The target is the guanine nucleotide exchange factor MSS4: MEPAEQPSELVSAEGRNRKAVLCQRCGSRVLQPGTALFSRRQLFLPSMRKKPALSDGSNPDGDLLQEHWLVEDMFIFENVGFTKDVGNIKFLVCADCEIGPIGWHCLDDKNSFYVALERVSHE

The starting antibody Fv, numbered sequentially along each chain: VH: EVKLHQSGAELVNPGASVKISCKAPGYSITAILIEWVKQRPGHGLEWIGEIDPLEDKTNYNEKFKDKATFTADTSSNTAYMQLSSLTSDDSAVYYCAKGGFHYWGQGTTVTVSS VL: DIELTQSPSSMYASLGERVTITCKASQDIKNKFNWFQQKPGKSPKTLIYHTNILKDGVPSRFSGSGSGQDYSLIISSLEFEDMGIYYCLQYDSSVYTFGGGTKLELK

Structure prediction before any mutation:
């Protein structure tokens, strides 16, 4: 199910999220149904922790994640926060409980915000 | 539902200053942007500006840059807006909101006596 | 600053009527556009964000559309609880601006 296959239960014919996207820890709503596009892109996200204090220049443990919900501006998220900038990258967290990173944003690409499917729940 | 809680109503003299607080109970203000909005009777809504408490960055509407000052205290999890040199035009309801405007505070009424 | 011209400034409508409120921006705002409802004595509530995304809990009779400079809020069948003041907002520029508001009253 993992390699190259689009998760059909989660992705509509138009390529959008069929379900709401929620924080895995507290269940707060990140995205409404239909608000994001499915995107396959390899992005490195540091390991999940509460209140991640991501240091500059040090990037020890994490995952290379392939499947993301893509939105064109940060205000499409209903309940997302962010970490300090790490170079030109801003990582996204749950605004309520601060678990993360759940997402990734390059400051040079203002219209692309990614939330990893594996780091959120869907209802 | 997420709620922002603002300090109570203020009755102040012309020329004074007032400081309005905005708290996010159960949430950290260091992970979000805080927006500030003014509403005068009959004048609708005006965006005053925003603060990024984590990066300690502010973005002010030029109309308010000499009127409003944003600060945040991460230890008390509170954002503040100070309004200075108050006049009758500053009598309004002031709101804070989370970035994206999905959640609003209840508003703080400031009345500048005449 | 980007100007939002909201129309009408006030209107009367009957229960069950289709209501349309418009905002025109002075330049392309790339769908970075929200609608709010404010009832007397209450703070604004987000109805629709990013042009056409319905906030959770908002009735499906509300919808938004638009692109470029022209945006609309539609109430398909007016209910009594829909009375209040509606505002639009653009957030494409570094200075966010609101429309002047539309007061919606029962006819």

All structures and binding changes here are computed predictions, not measurements.

## Trial 1

Heavy L33→F + light K32→L + light Y49→R makes predicted binding much weaker. Originally, heavy L33 rests against target F82, light K32 grazes target D73 and N111, and light Y49 lies on target I76 and hydrogen-bonds to E78. The variant cannot be placed reliably, so the cause is unclear. The starting design stays.

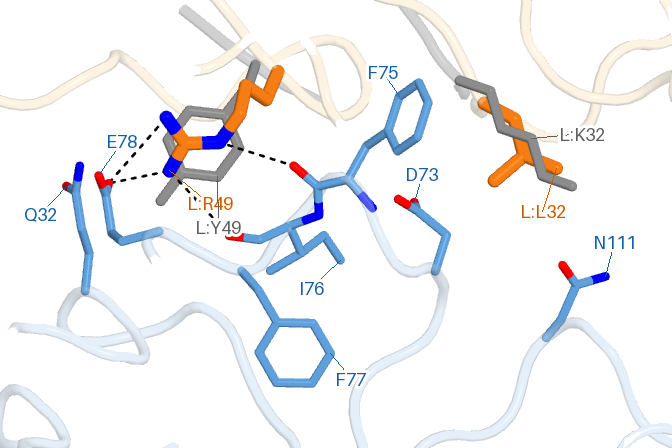
Light Y49→R and K32→L near target I76, E78 and D73, with old side chains gray, new ones orange and the target blue. Here and below, any dashes link polar atoms that lie close in one sampled model; the text goes by what most predictions agree on, which may be fewer bonds.

## Trial 2

Given heavy L33→F + heavy Y103→D + light Y49→W, modelled binding drops sharply, again without a reliable pose. Larger rings may crowd target F82 and I76, and aspartate at heavy 103 could repel nearby target E78. None is kept.

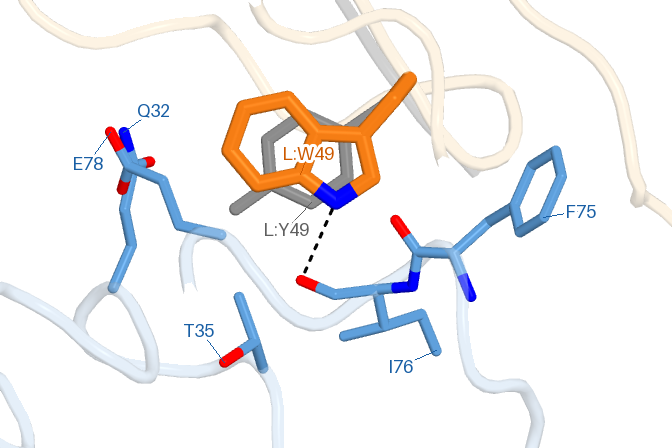
Light Y49→W near target Q32, I76 and E78.

## Trial 3

The predicted effect of heavy S28→T + heavy I32→T + light K32→R is improved engagement. Light R32 reaches further than lysine, hydrogen-bonding to target N111 and the E72 backbone. Heavy T28 trades a hydrogen bond to target E98 for packing, while heavy T32 only brushes the target. Heavy K98 also gains a salt bridge to target D96. Credit cannot be divided, and all three carry forward.

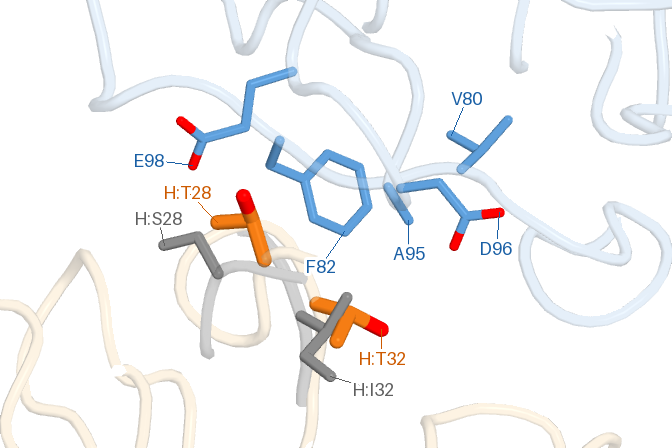
Heavy S28→T and I32→T beside target V80, A95 and E98.

## Trial 4

Introduce light R32→K + light I53→L + light Y96→M and you get little shift in predicted binding. Lysine gives up the arginine's hydrogen bonds, suggesting they are dispensable here. Light L53 and M96 preserve the packing on target T35 and F75, respectively. The best design so far is unchanged.

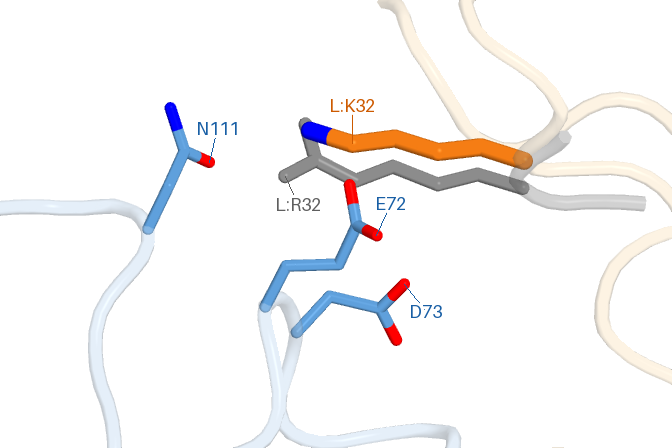
Light R32→K beside target E72, D73 and N111.

## Trial 5

With heavy T30→V + light R32→I + light Y91→D, computed binding suffers badly, and no dependable pose emerges. Light Y91 normally sits against target F75 and hydrogen-bonds to D73. Aspartate would remove that ring and put like charges together, a plausible cause, though light R32's bonds go too. The set is discarded.

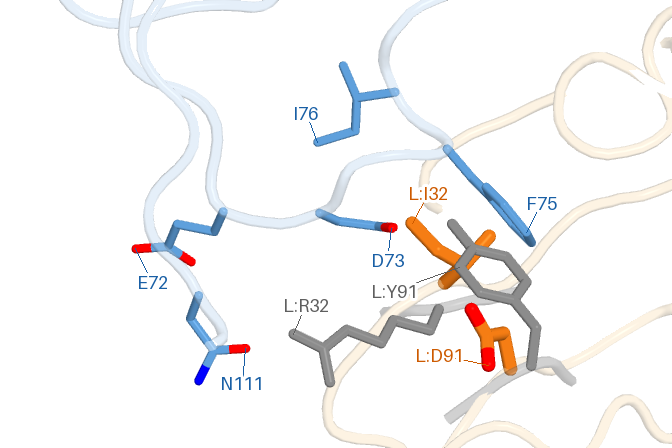
Light R32→I and Y91→D, laid onto the earlier pose near target E72, D73 and F75.

## Trial 6

With heavy E35→M + heavy L54→I + light R32→H applied, binding is expected to hold steady. Heavy M35 adds packing on target F75, but heavy I54 loses target T83 and a backbone bond to K84, and light H32 merely grazes target D73. Gains and losses may cancel, and nothing is kept.

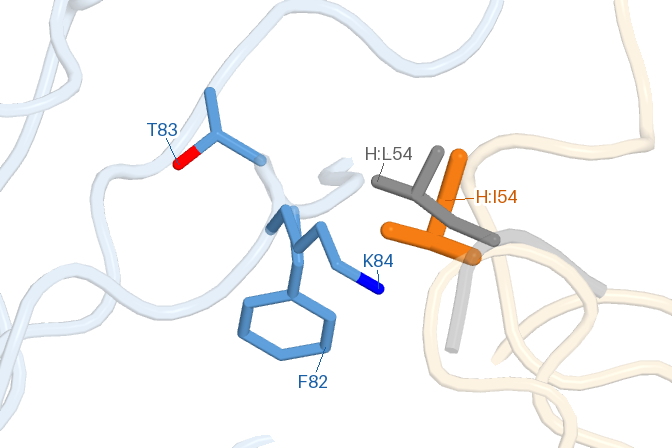
Heavy L54→I beside target F82, T83 and K84.

## Trial 7

Heavy G99→L + light T51→A + light D92→Y makes predicted binding stronger. Leucine gives CDR-H3 a side chain that lies against target N79 and A95, where glycine barely met F75. Neither light mutation makes steady contact, so filling this space is the likeliest explanation, although removing light D92's charge near an acidic surface could help. All three join the best design so far.

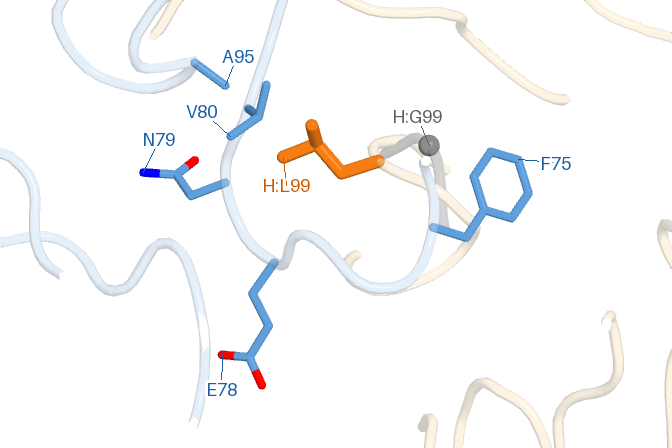
Heavy G99→L among target F75, N79 and A95.

## Trial 8

Given heavy D52→S + heavy L54→N + light K30→D, modelled binding rises. Heavy N54 replaces packing along target F82 to K84 with hydrogen bonds to the F82 backbone and E98, which suggests that an amide suits this polar edge. Heavy S52 largely releases target F82, and light D30 makes no lasting contact. Heavy T28 also gains a backbone bond with target D96. The three carry forward together.

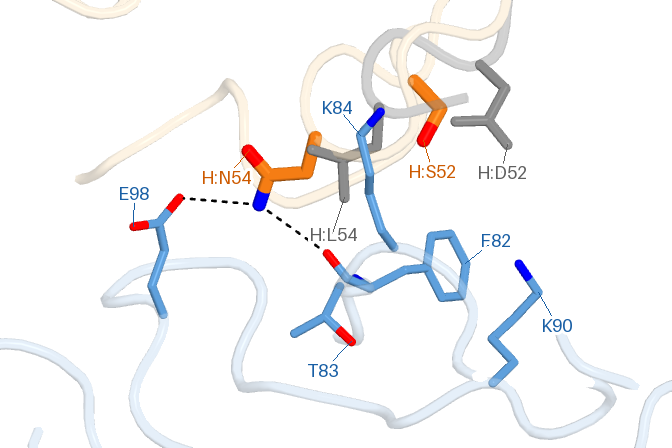
Heavy L54→N and D52→S near target F82, K84 and E98.

## Trial 9

Heavy Y27→H + light Y49→F + light D56→N leaves predicted engagement comparable to the best design so far. Heavy H27 adds a hydrogen bond to target D96. Light F49 still covers target Q32 and I76 without the hydroxyl's bond to Q32, and light N56 loses the salt bridge to target R29. Those lost bonds seem minor or compensated. None is adopted.

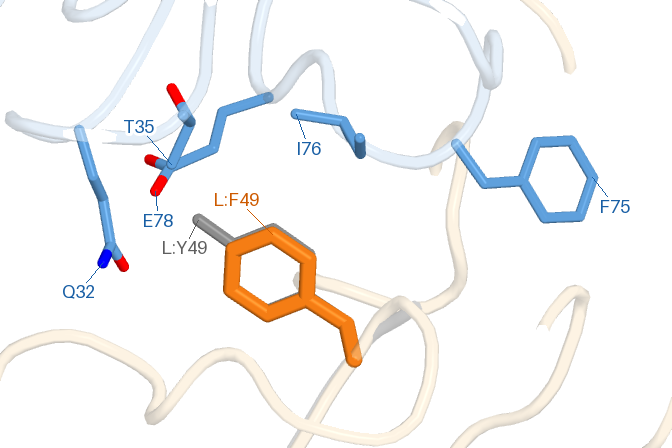
Light Y49→F beside target Q32 and I76.

## Trial 10

Introduce heavy Y27→H + heavy A31→F + heavy S52→V and computed binding barely moves. Heavy F31 spreads over target G81 to T83 and V93, keeping the backbone bond to F82, and heavy H27 again bonds to target D96. Heavy V52 loses touch, and heavy T28 and L33 shed packing, perhaps offsetting the larger ring. These are not kept.

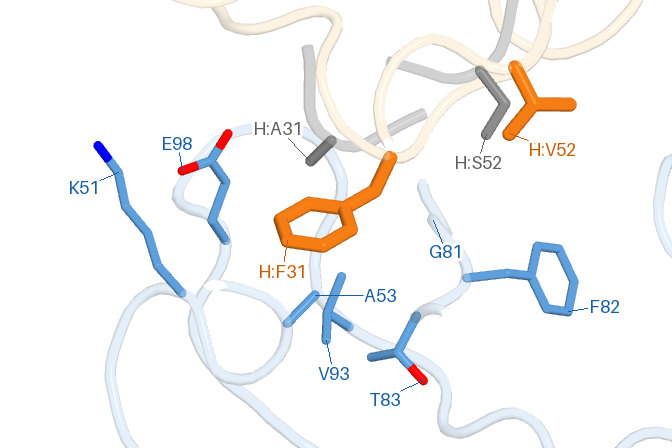
Heavy A31→F and S52→V near target F82, V93 and E98.

## Trial 11

With heavy T28→I + heavy T30→K + heavy T32→W, predicted binding suffers. Heavy I28 loses the backbone bond to target D96, and heavy K30 only skims target E98. Heavy W32 bonds to target A95 and D96 in place of the V80 backbone, while heavy A31 loses its backbone pairing with target F82. The extra bulk probably displaces CDR-H1. The set is dropped.

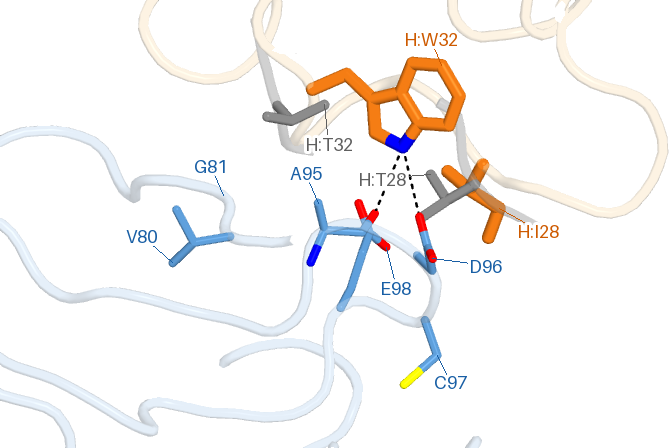
Heavy T28→I and T32→W near target V80, A95 and D96.

## Trial 12

With heavy A31→G + heavy F101→P + heavy H102→R applied, binding is expected to fall steeply. Heavy G31 loses the backbone bond to target F82, and heavy P101 removes a ring from target F75. Heavy R102 retains histidine's bonds to the target F75 and F77 backbone and adds one to E78, so the other two mutations look more suspect. None carries forward.

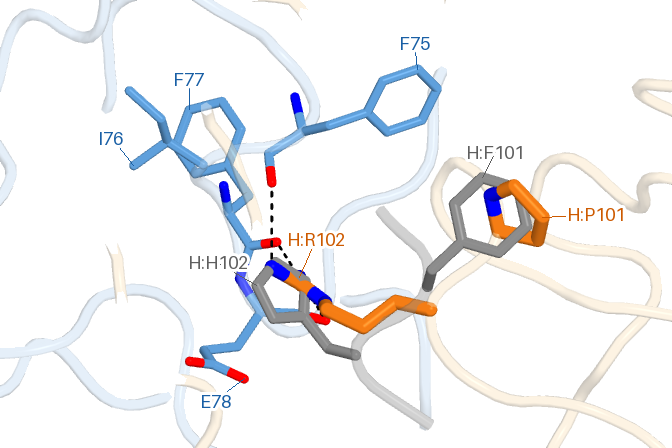
Heavy H102→R and F101→P beside target F75, F77 and E78.

## Trial 13

Heavy Y103→K + light R32→A + light Y49→W makes predicted binding weaker. Heavy K103 abandons tyrosine's packing on target E78 and hydrogen bond to N79. Light A32 is too short to bond to target E72 or N111, and light W49 reaches target E78 but loses the bond to Q32. Similar light-chain bond losses were tolerated earlier, which points tentatively to heavy 103. All are set aside.

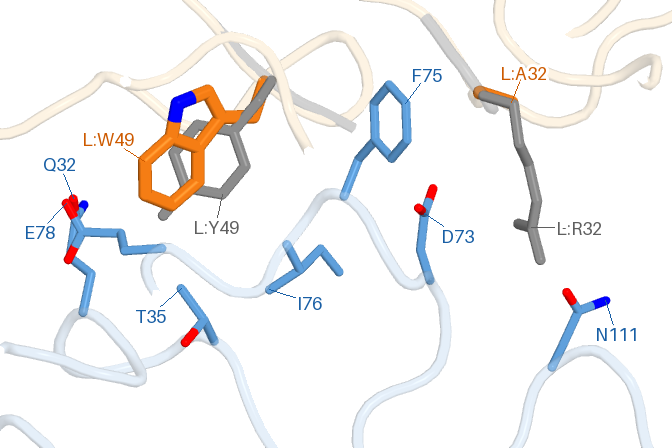
Light Y49→W and R32→A near target Q32, I76 and D73.

## Trial 14

Given heavy N54→F + heavy L99→Q + heavy H102→M, modelled binding drops. Heavy L99, by now nestled against target M74, F75 and F82, becomes a glutamine that turns toward N79 and V80. Heavy F54 and M102 offer packing but forfeit their predecessors' hydrogen bonds to the target backbone. Each exchange plausibly mismatches the local polarity, and none is retained.

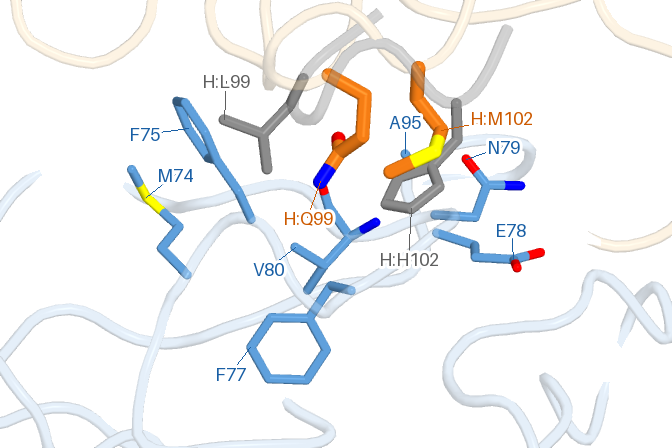
Heavy L99→Q and H102→M near target M74, F75, F77 and V80.

## Trial 15

The predicted effect of heavy E35→K + heavy Y103→Q + light K55→F is reduced engagement. Heavy Q103 loses target E78 and N79, and light F55 swaps a salt bridge with target E78 for packing. Heavy K35 brings a charge against hydrophobic target F75, which heavy L99 stops touching. Any of these could cost affinity in the model. The best design so far stands.

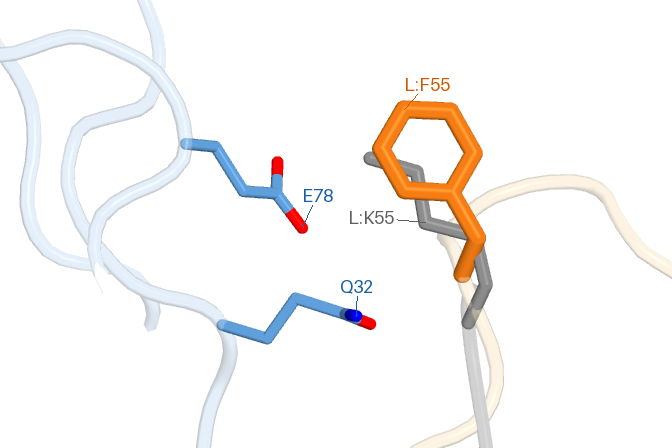
Light K55→F near target E78 and Q32.

## Trial 16

Introduce heavy T32→S + heavy D56→N + light Y91→R and you get a large decline in predicted binding. The antibody docks differently: light R91 pairs with target D96 instead of D73 and F75, and heavy S32 moves from target V80 to F75 and E78. Heavy N56 lacks the salt bridge to target K84. The rearrangement obscures which mutation is responsible, and none is kept.

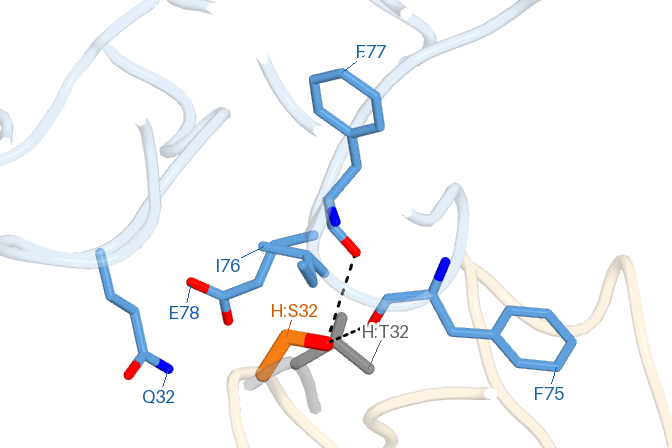
Heavy T32→S near target F75 and E78, with the old binder laid onto the new pose.

## Trial 17

With heavy A31→M + heavy L99→F + light Y91→F, computed binding suffers. Light F91 keeps target F75 but has no hydroxyl to bond to D73. Heavy F99 shifts from target F82 toward V80, and heavy T32 loses its bond there, possibly through crowding. Heavy M31 preserves the backbone pairing with target F82. These are also dropped.

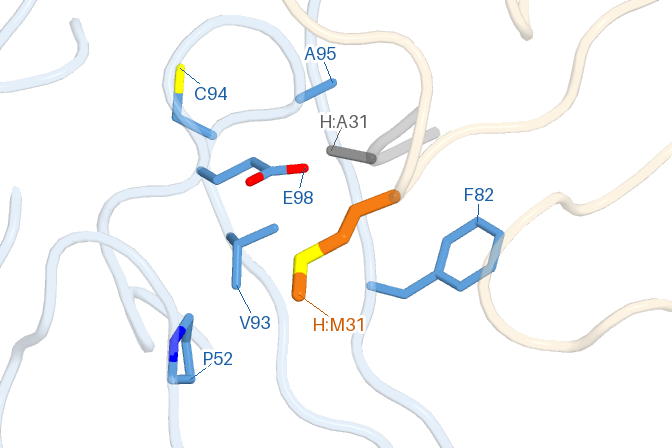
Heavy A31→M near target F82, V93 and E98.

## What the predictions favor

The best design overall comes from trial 8 and is predicted to bind far better than the start, with a confidently modelled interface. It carries heavy S28→T, I32→T, D52→S, L54→N and G99→L, and light K30→D, K32→R, T51→A and D92→Y.

Its sequence: VH: EVKLHQSGAELVNPGASVKISCKAPGYTITATLIEWVKQRPGHGLEWIGEISPNEDKTNYNEKFKDKATFTADTSSNTAYMQLSSLTSDDSAVYYCAKLGFHYWGQGTTVTVSS VL: DIELTQSPSSMYASLGERVTITCKASQDIDNRFNWFQQKPGKSPKTLIYHANILKDGVPSRFSGSGSGQDYSLIISSLEFEDMGIYYCLQYYSSVYTFGGGTKLELK

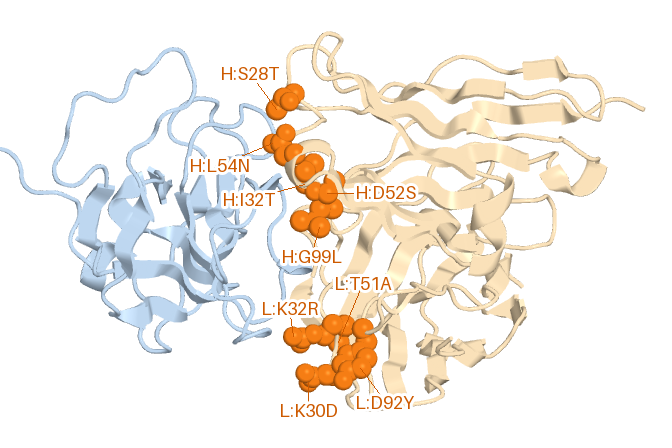
The final complex, with the target pale blue, the antibody pale orange and mutated side chains as orange spheres.

Because mutations came in groups, preferences at single positions are inferences. The predictions favor hydrophobic cover over target M74, F75, I76 and F82, supplied by leucines at heavy 33 and 99, phenylalanine at heavy 101, and tyrosine or phenylalanine at light 49.

Around that core, they favor compact polar residues and backbone hydrogen bonds: heavy T28 with target D96, A31 and N54 with target F82, T32 with target V80, and H102 with target F75 and F77. Tyrosines at light 91 and heavy 103 combine packing with bonds to target D73 and N79, and every variant replacing either fares worse. Light K55 and heavy D56 complement the charges of target E78 and K84, while light 32 accepts arginine, lysine or histidine.

The predictions argue against extra bulk at heavy 32, 33 and 99 or light 49, charge at light 91, and glycine at heavy 31 or proline at heavy 101. Additional packing is no guarantee of improvement, especially when it replaces a hydrogen bond to the target's backbone.